# A nanobody at the surface of a DUF4082 domain

The target is a DUF4082 domain-containing protein from Flavobacteriaceae.

Target sequence: MKAQKLIKALLLLAIVLSSCSKKDDDIITEIPSQYPMKSLIESGYIGLQNTMVDWEFIKEVGYRFKTFKSGSITSLGIRIPNNGEYRVTLFNADTEEVLVTKYITSTSGLLSYEEIDPINIQSGVAYFVSVNTNNFYTFNDSGNTIFPVEIGDVLITNSGSSTGNNINQLMPSLGSNTYFIGMVDVKFKASN

Starting nanobody, numbered sequentially along its chain: EVQLVESGGGLVQPGGSLRLSCAASGYFVGGFDDGWYRQAPGKGREFVAAIDDEGSTLYADSVKGRFTISRDNSKNTVYLQMNSLRAEDTAVYYCAALLLTGPARIYWGQGTQVTVSS

Folding the sequences together gives this model.
Amino acid sequence: MKAQKLIKALLLLAIVLSSCSKKDDDIITEIPSQYPMKSLIESGYIGLQNTMVDWEFIKEVGYRFKTFKSGSITSLGIRIPNNGEYRVTLFNADTEEVLVTKYITSTSGLLSYEEIDPINIQSGVAYFVSVNTNNFYTFNDSGNTIFPVEIGDVLITNSGSSTGNNINQLMPSLGSNTYFIGMVDVKFKASN
Amino acid sequence: EVQLVESGGGLVQPGGSLRLSCAASGYFVGGFDDGWYRQAPGKGREFVAAIDDEGSTLYADSVKGRFTISRDNSKNTVYLQMNSLRAEDTAVYYCAALLLTGPARIYWGQGTQVTVSS
């Protein structure tokens, strides 16, 4: 009898704690952030180990994407082989308007994200994220199509690059569905 | 298949001239970047000259004013005109191309020997 009353008291206390935890959950309205290109690499869909370009002319390289939900971009990221500071740009892909510019330091070929003032983006609108660099990782899957690809709430439609020595802040004009050029990324947080 | 084939190397006296050619196949010259590198005995490969799809050029300091990179799109060929040659220009010269369509990588030719000697 004493153990059964103690168990009932513990269950009632657990119910009260669950109610308080539920109120804390209502206060915590965080939607997980998404890192589309990082997620593709971590899943093994994109491999970086086998190819690196180190060239003389500067390129603008990155990817075009849409989201299935409206939200914001809260960081930009790079993974570049050589140490340095690199210009990273988010464009509206239809208008080619520069939405944000961030200079990001790459060290020892490590992945690095930097916070930005949040940029609102709309579901179904095309954007392009790029890095200005003469050195970058590449990947192809034996000539197979790798884009478009869905990952979370993001559709990456294609990779892209400039064709010449592009020191200007111009959106890449050359697209590819069969290979990845340059590790650049966004941190996307859906609203809801 | 992308291929780069160098020609025009040889033995030349100091102060002489040579013109290297790089015949390209599997892509169109003038749509991408092309370049020349060289490797002297016991040294690493070093940059010589490059040209982009718009005709902008870069040169190593050691060759500026003596070497000229150019191309002829109708012949799908890249050139390196080498004037006022010096003994330190002795090397194997490699044609290179950066392609951003197809496999995105740097392609290399087999090399051609240039020897500058009295």
């Amino acid at each position: 009898m004493k153990a059964q009353k103690l168990i009932k008291a513990l269950l009632l206390l657990a119910i009260v704690l669950s109610s308080c935890s539920k109120k804390d959950d209502d206060i915590i309205t965080e939607i997980p952030s998404q890192y589309p290109m990082k997620s593709l690499i971590e899943s093994g869909y994109i491999g970086l180990q086998n190819t690196m370009v180190d060239w003389e002319f500067i390129k603008e390289v990155g990817y075009r994407f849409k989201t299935f939900k409206s939200g914001s971009i809260t960081s930009l990221g790079i993974r570049i082989p050589n140490n340095g500071e690199y210009r990273v740009t988010l464009f509206n892909a239809d208008t080619e308007e520069v939405l944000v510019t961030k200079y990001i330091t790459s060290t020892s070929g490590l992945l690095s994200y930097e916070e930005i003032d949040p940029i609102n983006i709309q579901s179904g609108v095309a954007y392009f994220v790029s890095v200005n660099t003469n050195n970058f990782y590449t990947f192809n899957d034996s000539g197979n199509t790798i884009f478009p690809v869905e990952i979370g709430d993001v559709l990456i439609t294609n990779s892209g690059s400039s064709t010449g020595n592009n020191i200007n802040q111009l959106m890449p004009s050359l697209g590819s569905n069969t290979y990845f050029i340059g590790m650049v990324d966004v941190k996307f947080k859906a609203s809801n | 298949e992308v291929q780069l084939v160098e020609s025009g190397g040889g033995l030349v006296q100091p102060g002489g001239s040579l013109r290297l050619s790089c015949a390209a196949s599997g892509y169109f010259v003038g749509g991408f970047d092309d370049g020349w590198y060289r490797q002297a005995p016991g040294k690493g490969r070093e940059f010589v000259a490059a040209i982009d799809d718009e005709g902008s050029t870069l040169y190593a300091d050691s060759v500026k004013g003596r070497f000229t990179i150019s191309r002829d799109n109708s012949k799908n060929t890249v050139y390196l005109q080498m004037n006022s040659l010096r003994a330190e220009d002795t090397a194997v010269y490699y044609c290179a191309a950066l392609l951003l369509t197809g496999p995105a990588r740097i392609y290399w030719g087999q090399g051609t020997q240039v020897t500058v000697s009295s």

All structures and effects on binding described here are computed predictions, not measurements.

## CDR1 and CDR3 at the target's Trp55 and Tyr179

The first candidate puts glycine in place of the binder's Asp34, which grazes the target's Trp55, and phenylalanine in place of Ile106, which rests against the target's Val53 and Trp55. It is predicted to perform on par with the starting design, which is retained. Gly34 makes no lasting contact, while Phe106 keeps Trp55 but loses Val53. Position 106 may tolerate a different hydrophobic shape.

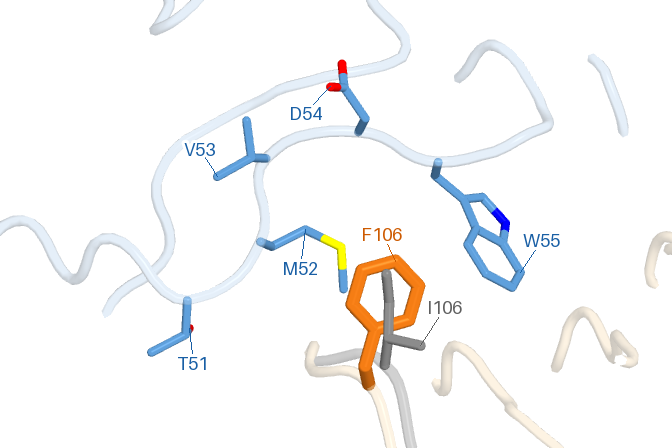
Phenylalanine in place of Ile106 near the target's Val53 and Trp55, with the old side chain gray, the new one orange and target residues blue. These views use one predicted model apiece and draw its polar contacts as dashes; a bond that most other predictions lack is treated as absent in the text.

Next come valine in place of Asp34 and arginine in place of Thr101, which brushes the target's Tyr179. Interaction with the target is predicted to be favoured, and this becomes the best design so far. Val34 remains marginal, but Arg101 reaches the target's Leu174, plausibly using its long hydrocarbon stem. The binder's Leu100 gains contact with the target's Ser161 and loses a backbone hydrogen bond to Tyr179. Either mutation could supply the benefit.

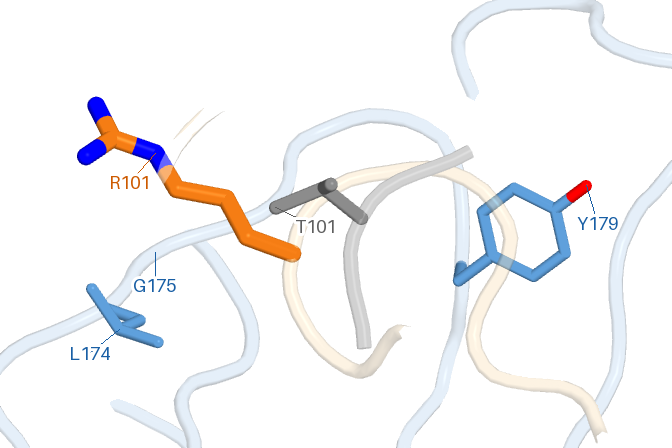
Arginine in place of Thr101, with the target's Leu174, Gly175 and Tyr179.

Methionine in place of Ala96, which lies against the target's Trp55, is paired with tyrosine in place of Gly102, which skims the target's Thr178 and Tyr179. The pair renders the binder far less potent in the prediction and is discarded. No reliable binding arrangement emerges, so crowding by the larger side chains is only a possibility.

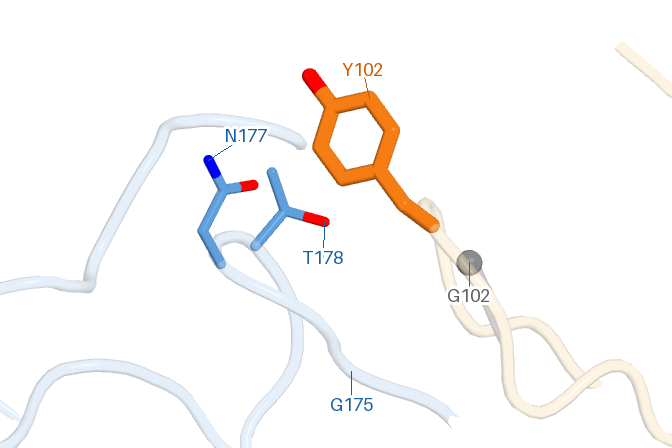
Tyrosine in place of Gly102, with the target's Gly175, Asn177 and Thr178.

Another candidate has aspartate in place of Gly35 and asparagine in place of Ala97, both at the fringe of the target's Trp55. It is predicted to perform far worse than the best design so far and is dropped. Its placement on the target is uncertain. These small residues may sit where larger, polar groups cannot be accommodated.

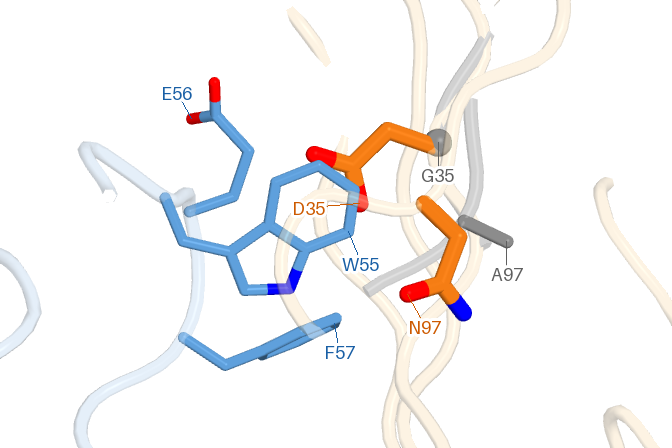
Aspartate in place of Gly35 and asparagine in place of Ala97, overlaid on the earlier design's pose near the target's Trp55, Glu56 and Phe57.

## CDR2 and the target's Glu56–Phe57 loop

Glutamate in place of Ala50, which meets the target's Glu56 and Phe57, accompanies serine in place of Ala97, at the edge of Trp55. Interaction is predicted to be strongly disfavoured, and neither mutation is kept. The complex has no dependable geometry, though a new carboxylate beside the target's Glu56 could be repelled.

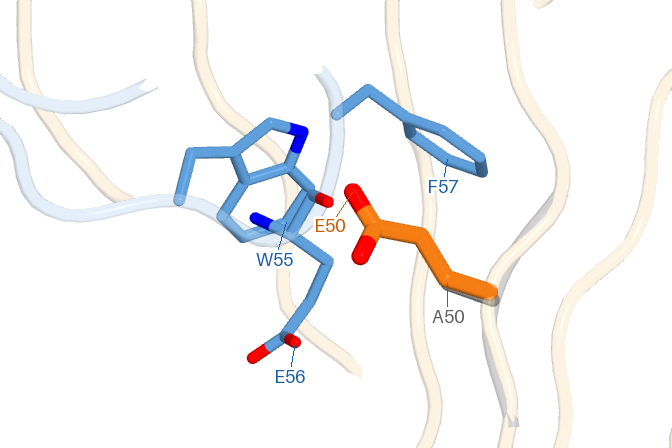
Glutamate in place of Ala50, overlaid on the earlier design's pose near the target's Trp55, Glu56 and Phe57.

Arginine now goes in place of both Asp53 and Ser56. The binder's Asp53 touches the target's Thr163 and hydrogen-bonds to the Gly164 backbone, while Ser56 lightly contacts the target's Phe57. The mutations render the binder far less potent in the model and are set aside. No convincing complex forms. Arginine is poorly suited to replacing a short hydrogen-bond acceptor, which may be part of the cause.

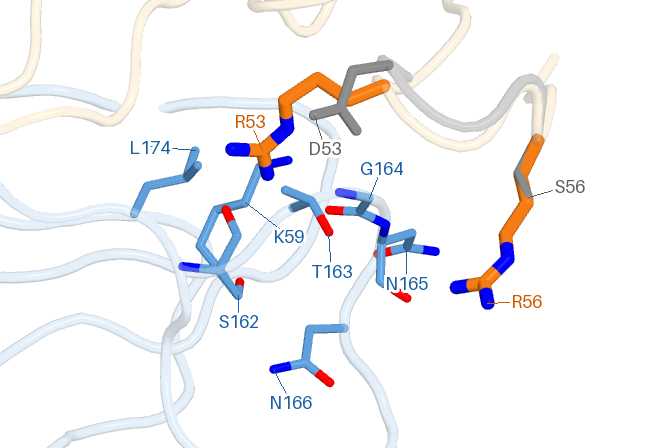
Arginines in place of Asp53 and Ser56, overlaid on the earlier design's pose near the target's Thr163, Gly164 and Asn165.

The next candidate carries tyrosine in place of Leu58, which lies against the target's Glu56 and Phe57, and tryptophan in place of Pro103, which leans on the target's Tyr179. Its predicted performance is far below the best design so far, and it is rejected. Tyr58 exchanges Glu56 for the target's Asn165, and Trp103 leaves Tyr179 for Asn140 and Ser142. The binder's Leu100 regains its hydrogen bond, but Ala50 loses the target's Glu56 and Ala104 loses Ile181. The bulky rings may displace their neighbours.

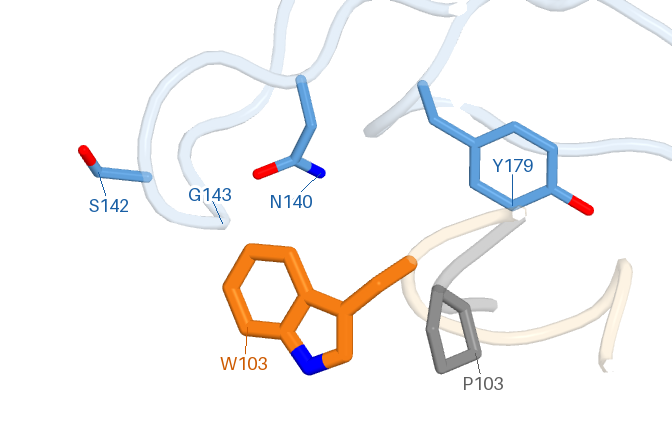
Tryptophan in place of Pro103, with the target's Asn140, Ser142 and Tyr179.

The same positions then receive lysine in place of Leu58 and serine in place of Pro103. Interaction is predicted to be favoured, giving a new best design so far. Lys58 keeps the target's Phe57 and adds a salt bridge and a backbone hydrogen bond with Glu56. Ser103 only grazes Tyr179, while Leu100 recovers its hydrogen bond to that residue and loses the target's Phe136. Lysine's nonpolar stem and positive tip suit adjacent aromatic and acidic residues, although serine may also contribute.

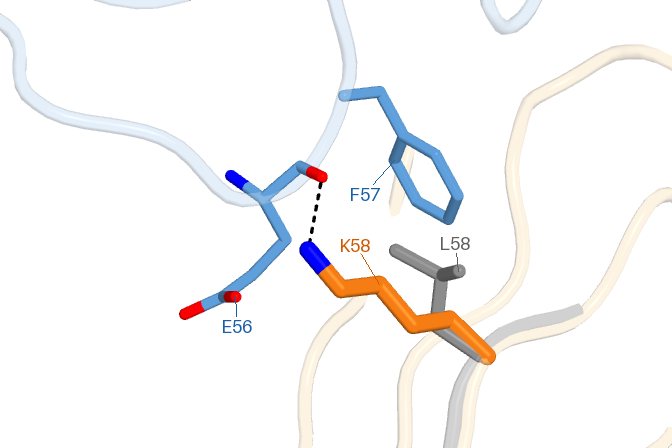
Lysine in place of Leu58, with the target's Glu56 and Phe57.

Threonine is then tried in place of both Asp52 and Gly102. The binder's Asp52 touches the target's Phe57 and Gly164 and hydrogen-bonds to the Asn165 backbone; Gly102 skims Thr178 and Tyr179. The pair renders the binder neither more nor less potent in the prediction and is not adopted. Thr52 contacts the same residues without the hydrogen bond, Thr102 stays peripheral, and Leu100 regains Phe136. Close packing may compensate for the missing bond.

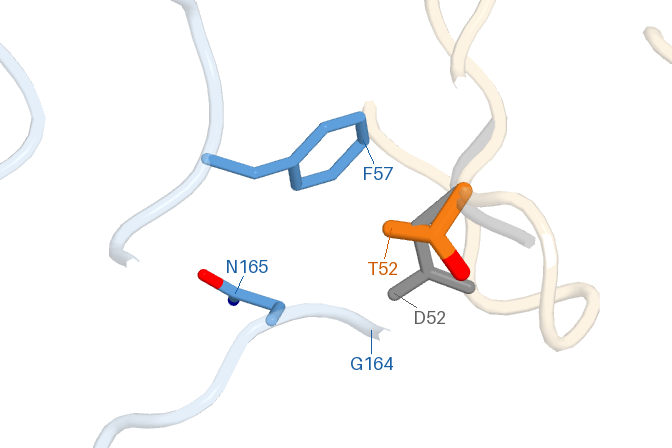
Threonine in place of Asp52, with the target's Phe57, Gly164 and Asn165.

## Flanking contacts at the target's Leu174 and Thr163–Asn165

Valine in place of Ser56, at the margin of the target's Phe57, comes with tryptophan in place of Arg101, which contacts Leu174. This candidate is predicted to perform worse than the best design so far and is dropped. Both new residues keep their predecessors' contacts, but the binder's Asp52 and Glu54 lose the target's Gly164, and Asp52 loses its bond to Asn165. A shift of CDR2 may be responsible.

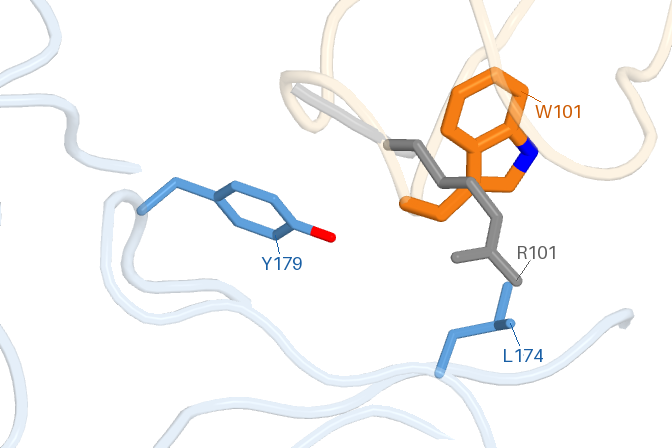
Tryptophan in place of Arg101, with the target's Leu174 and Tyr179.

Another pair is tryptophan in place of Val34, which brushes the target's Trp55, and aspartate in place of Ala96, which sits against it. Interaction is predicted to be heavily disfavoured, and the pair is discarded. Trp34 finds no stable partner, Asp96 still meets Trp55, and the binder's Tyr37 loses packing with the target's Glu56. Burying a charge against the indole ring is probably costly.

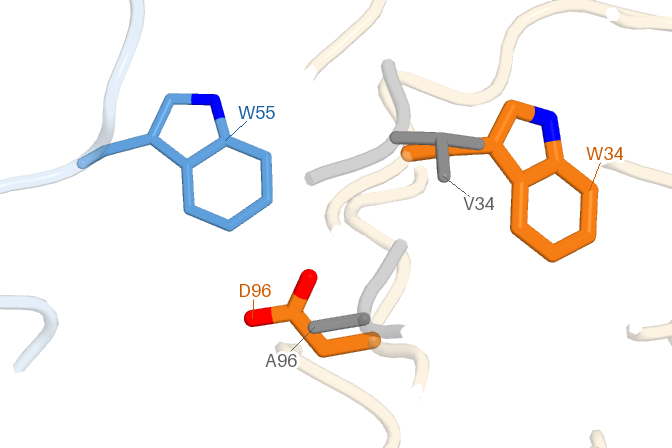
Aspartate in place of Ala96 and tryptophan in place of Val34, with the target's Trp55.

Glycine in place of Asp52, removing the side chain that meets the target's Phe57, Gly164 and Asn165, is combined with proline in place of the peripheral Gly102. This renders the binder less potent in the model and is not kept. Gly52 hardly reaches Phe57 and Gly164, and Pro102 remains marginal. The binder's Glu54 trades the target's Thr163 for a hydrogen bond to the Asn165 backbone, and Arg101 bonds to the Gly175 backbone. These gains apparently fail to offset the lost packing.

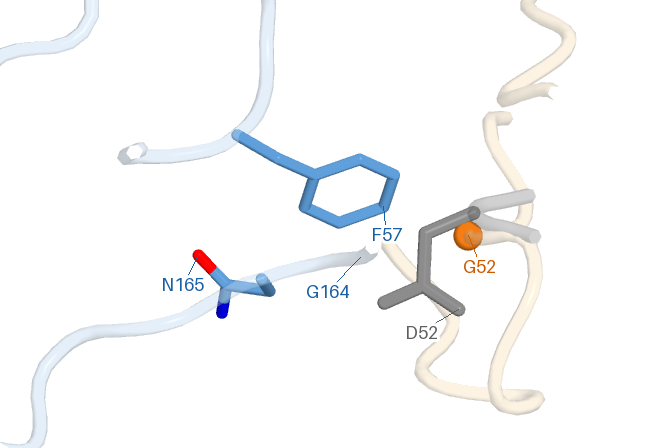
Glycine in place of Asp52, with the target's Phe57, Gly164 and Asn165.

## The target's aromatic pair, Trp55 and Phe57

The following candidate has threonine in place of Ser56, which grazes the target's Phe57, and lysine in place of Ile106, which covers Val53 and Trp55. It is predicted to perform far worse than the best design so far and is rejected. Thr56 stays marginal. Lys106 keeps Trp55 and hydrogen-bonds to the target's Asp54 backbone, but loses Val53. Since phenylalanine also lost Val53 without a predicted penalty, charge at this hydrophobic spot is the likelier problem.

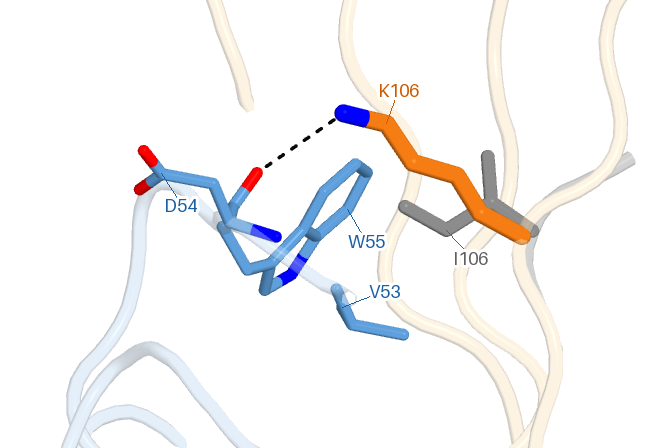
Lysine in place of Ile106, with the target's Val53, Asp54 and Trp55.

Asparagine in place of Asp53, the partner of the target's Thr163 and Gly164, joins tryptophan in place of Leu98, which rests on Trp55. Interaction is predicted to be strongly disfavoured, and both are dropped. Trp98 extends to the target's Lys59 and Phe136, but Asn53 loses regular contact. The binder's Glu54 gives up Thr163, which Leu100 now touches while losing its bond to Tyr179. The larger ring may disturb the fit, or the Asp53 carboxylate may be needed.

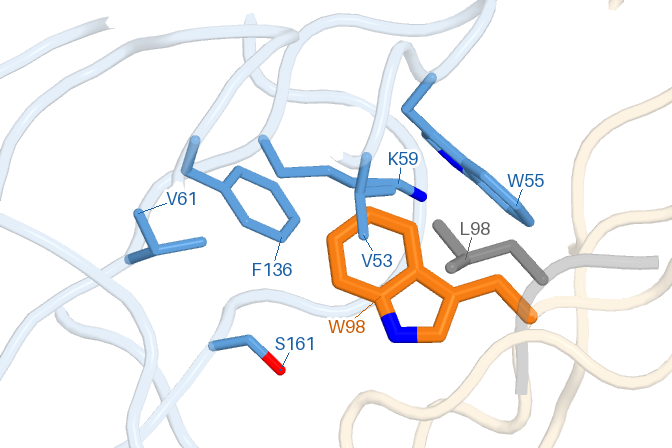
Tryptophan in place of Leu98, with the target's Trp55, Lys59 and Phe136.

Threonine in place of Asp52, facing the target's Phe57, Gly164 and Asn165, returns with asparagine in place of Leu99, which has no persistent target contact. The pair renders the binder more potent in the prediction and becomes the best design so far. Thr52 again exchanges the hydrogen bond for packing, and Asn99 stays clear of the target. The contacts do not explain the gain. As the earlier Thr52 pairing was neutral, Asn99 may help indirectly through the shape of CDR3.

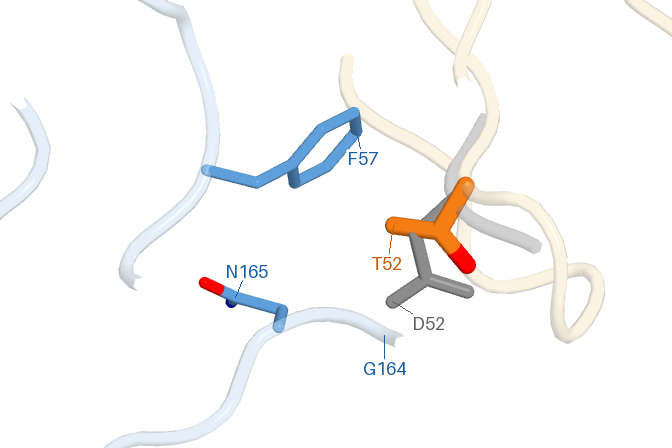
Threonine in place of Asp52, beside the target's Phe57, Gly164 and Asn165.

Proline in place of Phe28, which lies off the interface, accompanies threonine in place of Gly102, near the target's Thr178 and Tyr179. Predicted performance is on par with the best design so far, which stands. Pro28 remains out of contact, and Thr102 only brushes those residues and the target's Asn140. Both probably lie too far out to add much.

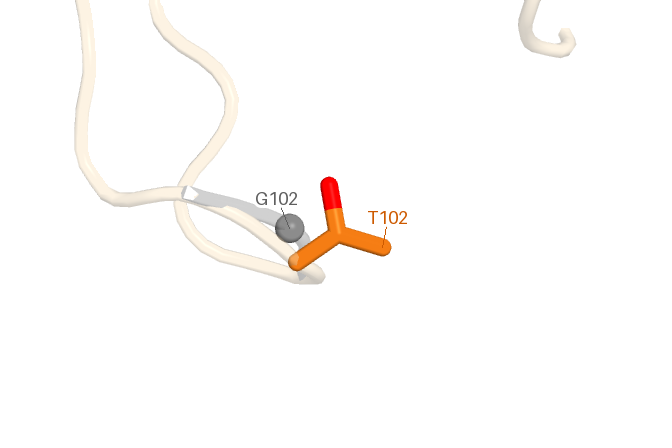
Threonine in place of Gly102, with no target residue close enough to be drawn.

Isoleucine in place of Thr52, which meets the target's Phe57, Gly164 and Asn165, is paired with tyrosine in place of Ala97, bordering Trp55. Interaction is predicted to be greatly disfavoured, and the candidate is discarded. Both positions keep their contacts, but the binder's Ala50 loses the target's Glu56, Asp53 loses its bond to Gly164, and Glu54 loses contact with Gly164. Added bulk at either position may unseat CDR2.

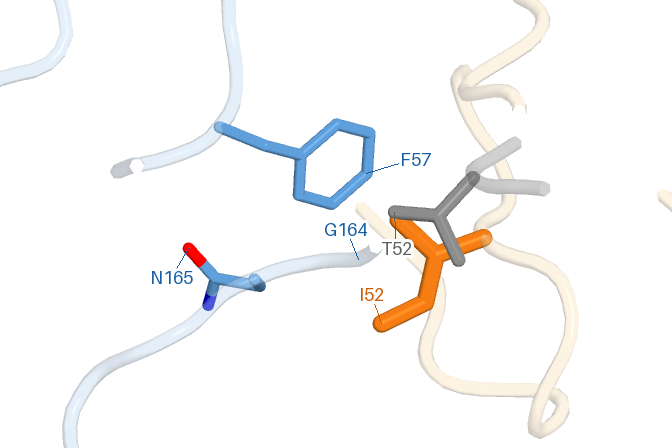
Isoleucine in place of Thr52, with the target's Phe57, Gly164 and Asn165.

## The interface as a whole

The best design overall carries Val34, Thr52, Lys58, Asn99, Arg101 and Ser103. Its modelled interface is confident, and it is predicted to bind far better than the starting nanobody.

Final sequence: EVQLVESGGGLVQPGGSLRLSCAASGYFVGGFDVGWYRQAPGKGREFVAAITDEGSTKYADSVKGRFTISRDNSKNTVYLQMNSLRAEDTAVYYCAALNLRGSARIYWGQGTQVTVSS

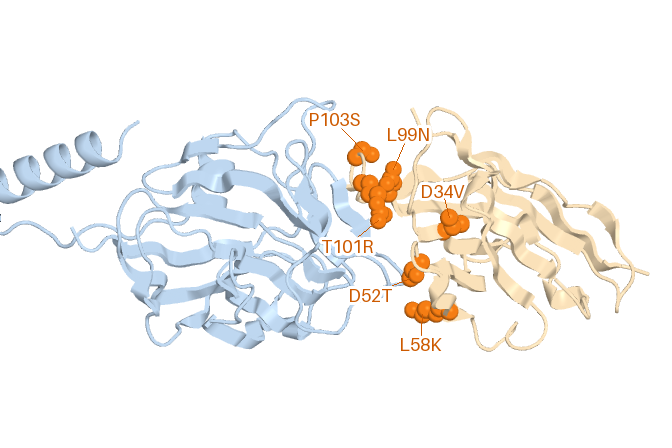
The final complex, with the target pale blue, the binder pale orange and side chains that differ from the start as orange spheres.

The predictions favour a nonpolar cover for the target's Val53 and Trp55, supplied by the binder's Ala96, Leu98 and Ile106. Alongside it, the binder's Asp33 hydrogen-bonds to Trp55 and forms a salt bridge with the target's Lys59. The target's Glu56 and Phe57 are met by Tyr37, Phe47, a small Ala50 and a positive Lys58.

On one flank, the target's Thr163–Asn165 loop suits a compact residue at binder position 52, threonine or aspartate, followed by the acidic Asp53 and Glu54. On the other, the binder's Leu100 and Ala104 hydrogen-bond through backbone contacts with the target's Tyr179 and Thr138, while the long Arg101 reaches Leu174.

Because mutations came in pairs, the cautions are provisional. The predictions argue against charge at binder positions 96 and 106, acid at 35 or 50, glycine at 52, replacement of Asp53, anything larger than alanine at 96 or 97, and bulky rings at 58, 98 or 103. They favour side chains that match the local size and charge while leaving neighbouring contacts intact.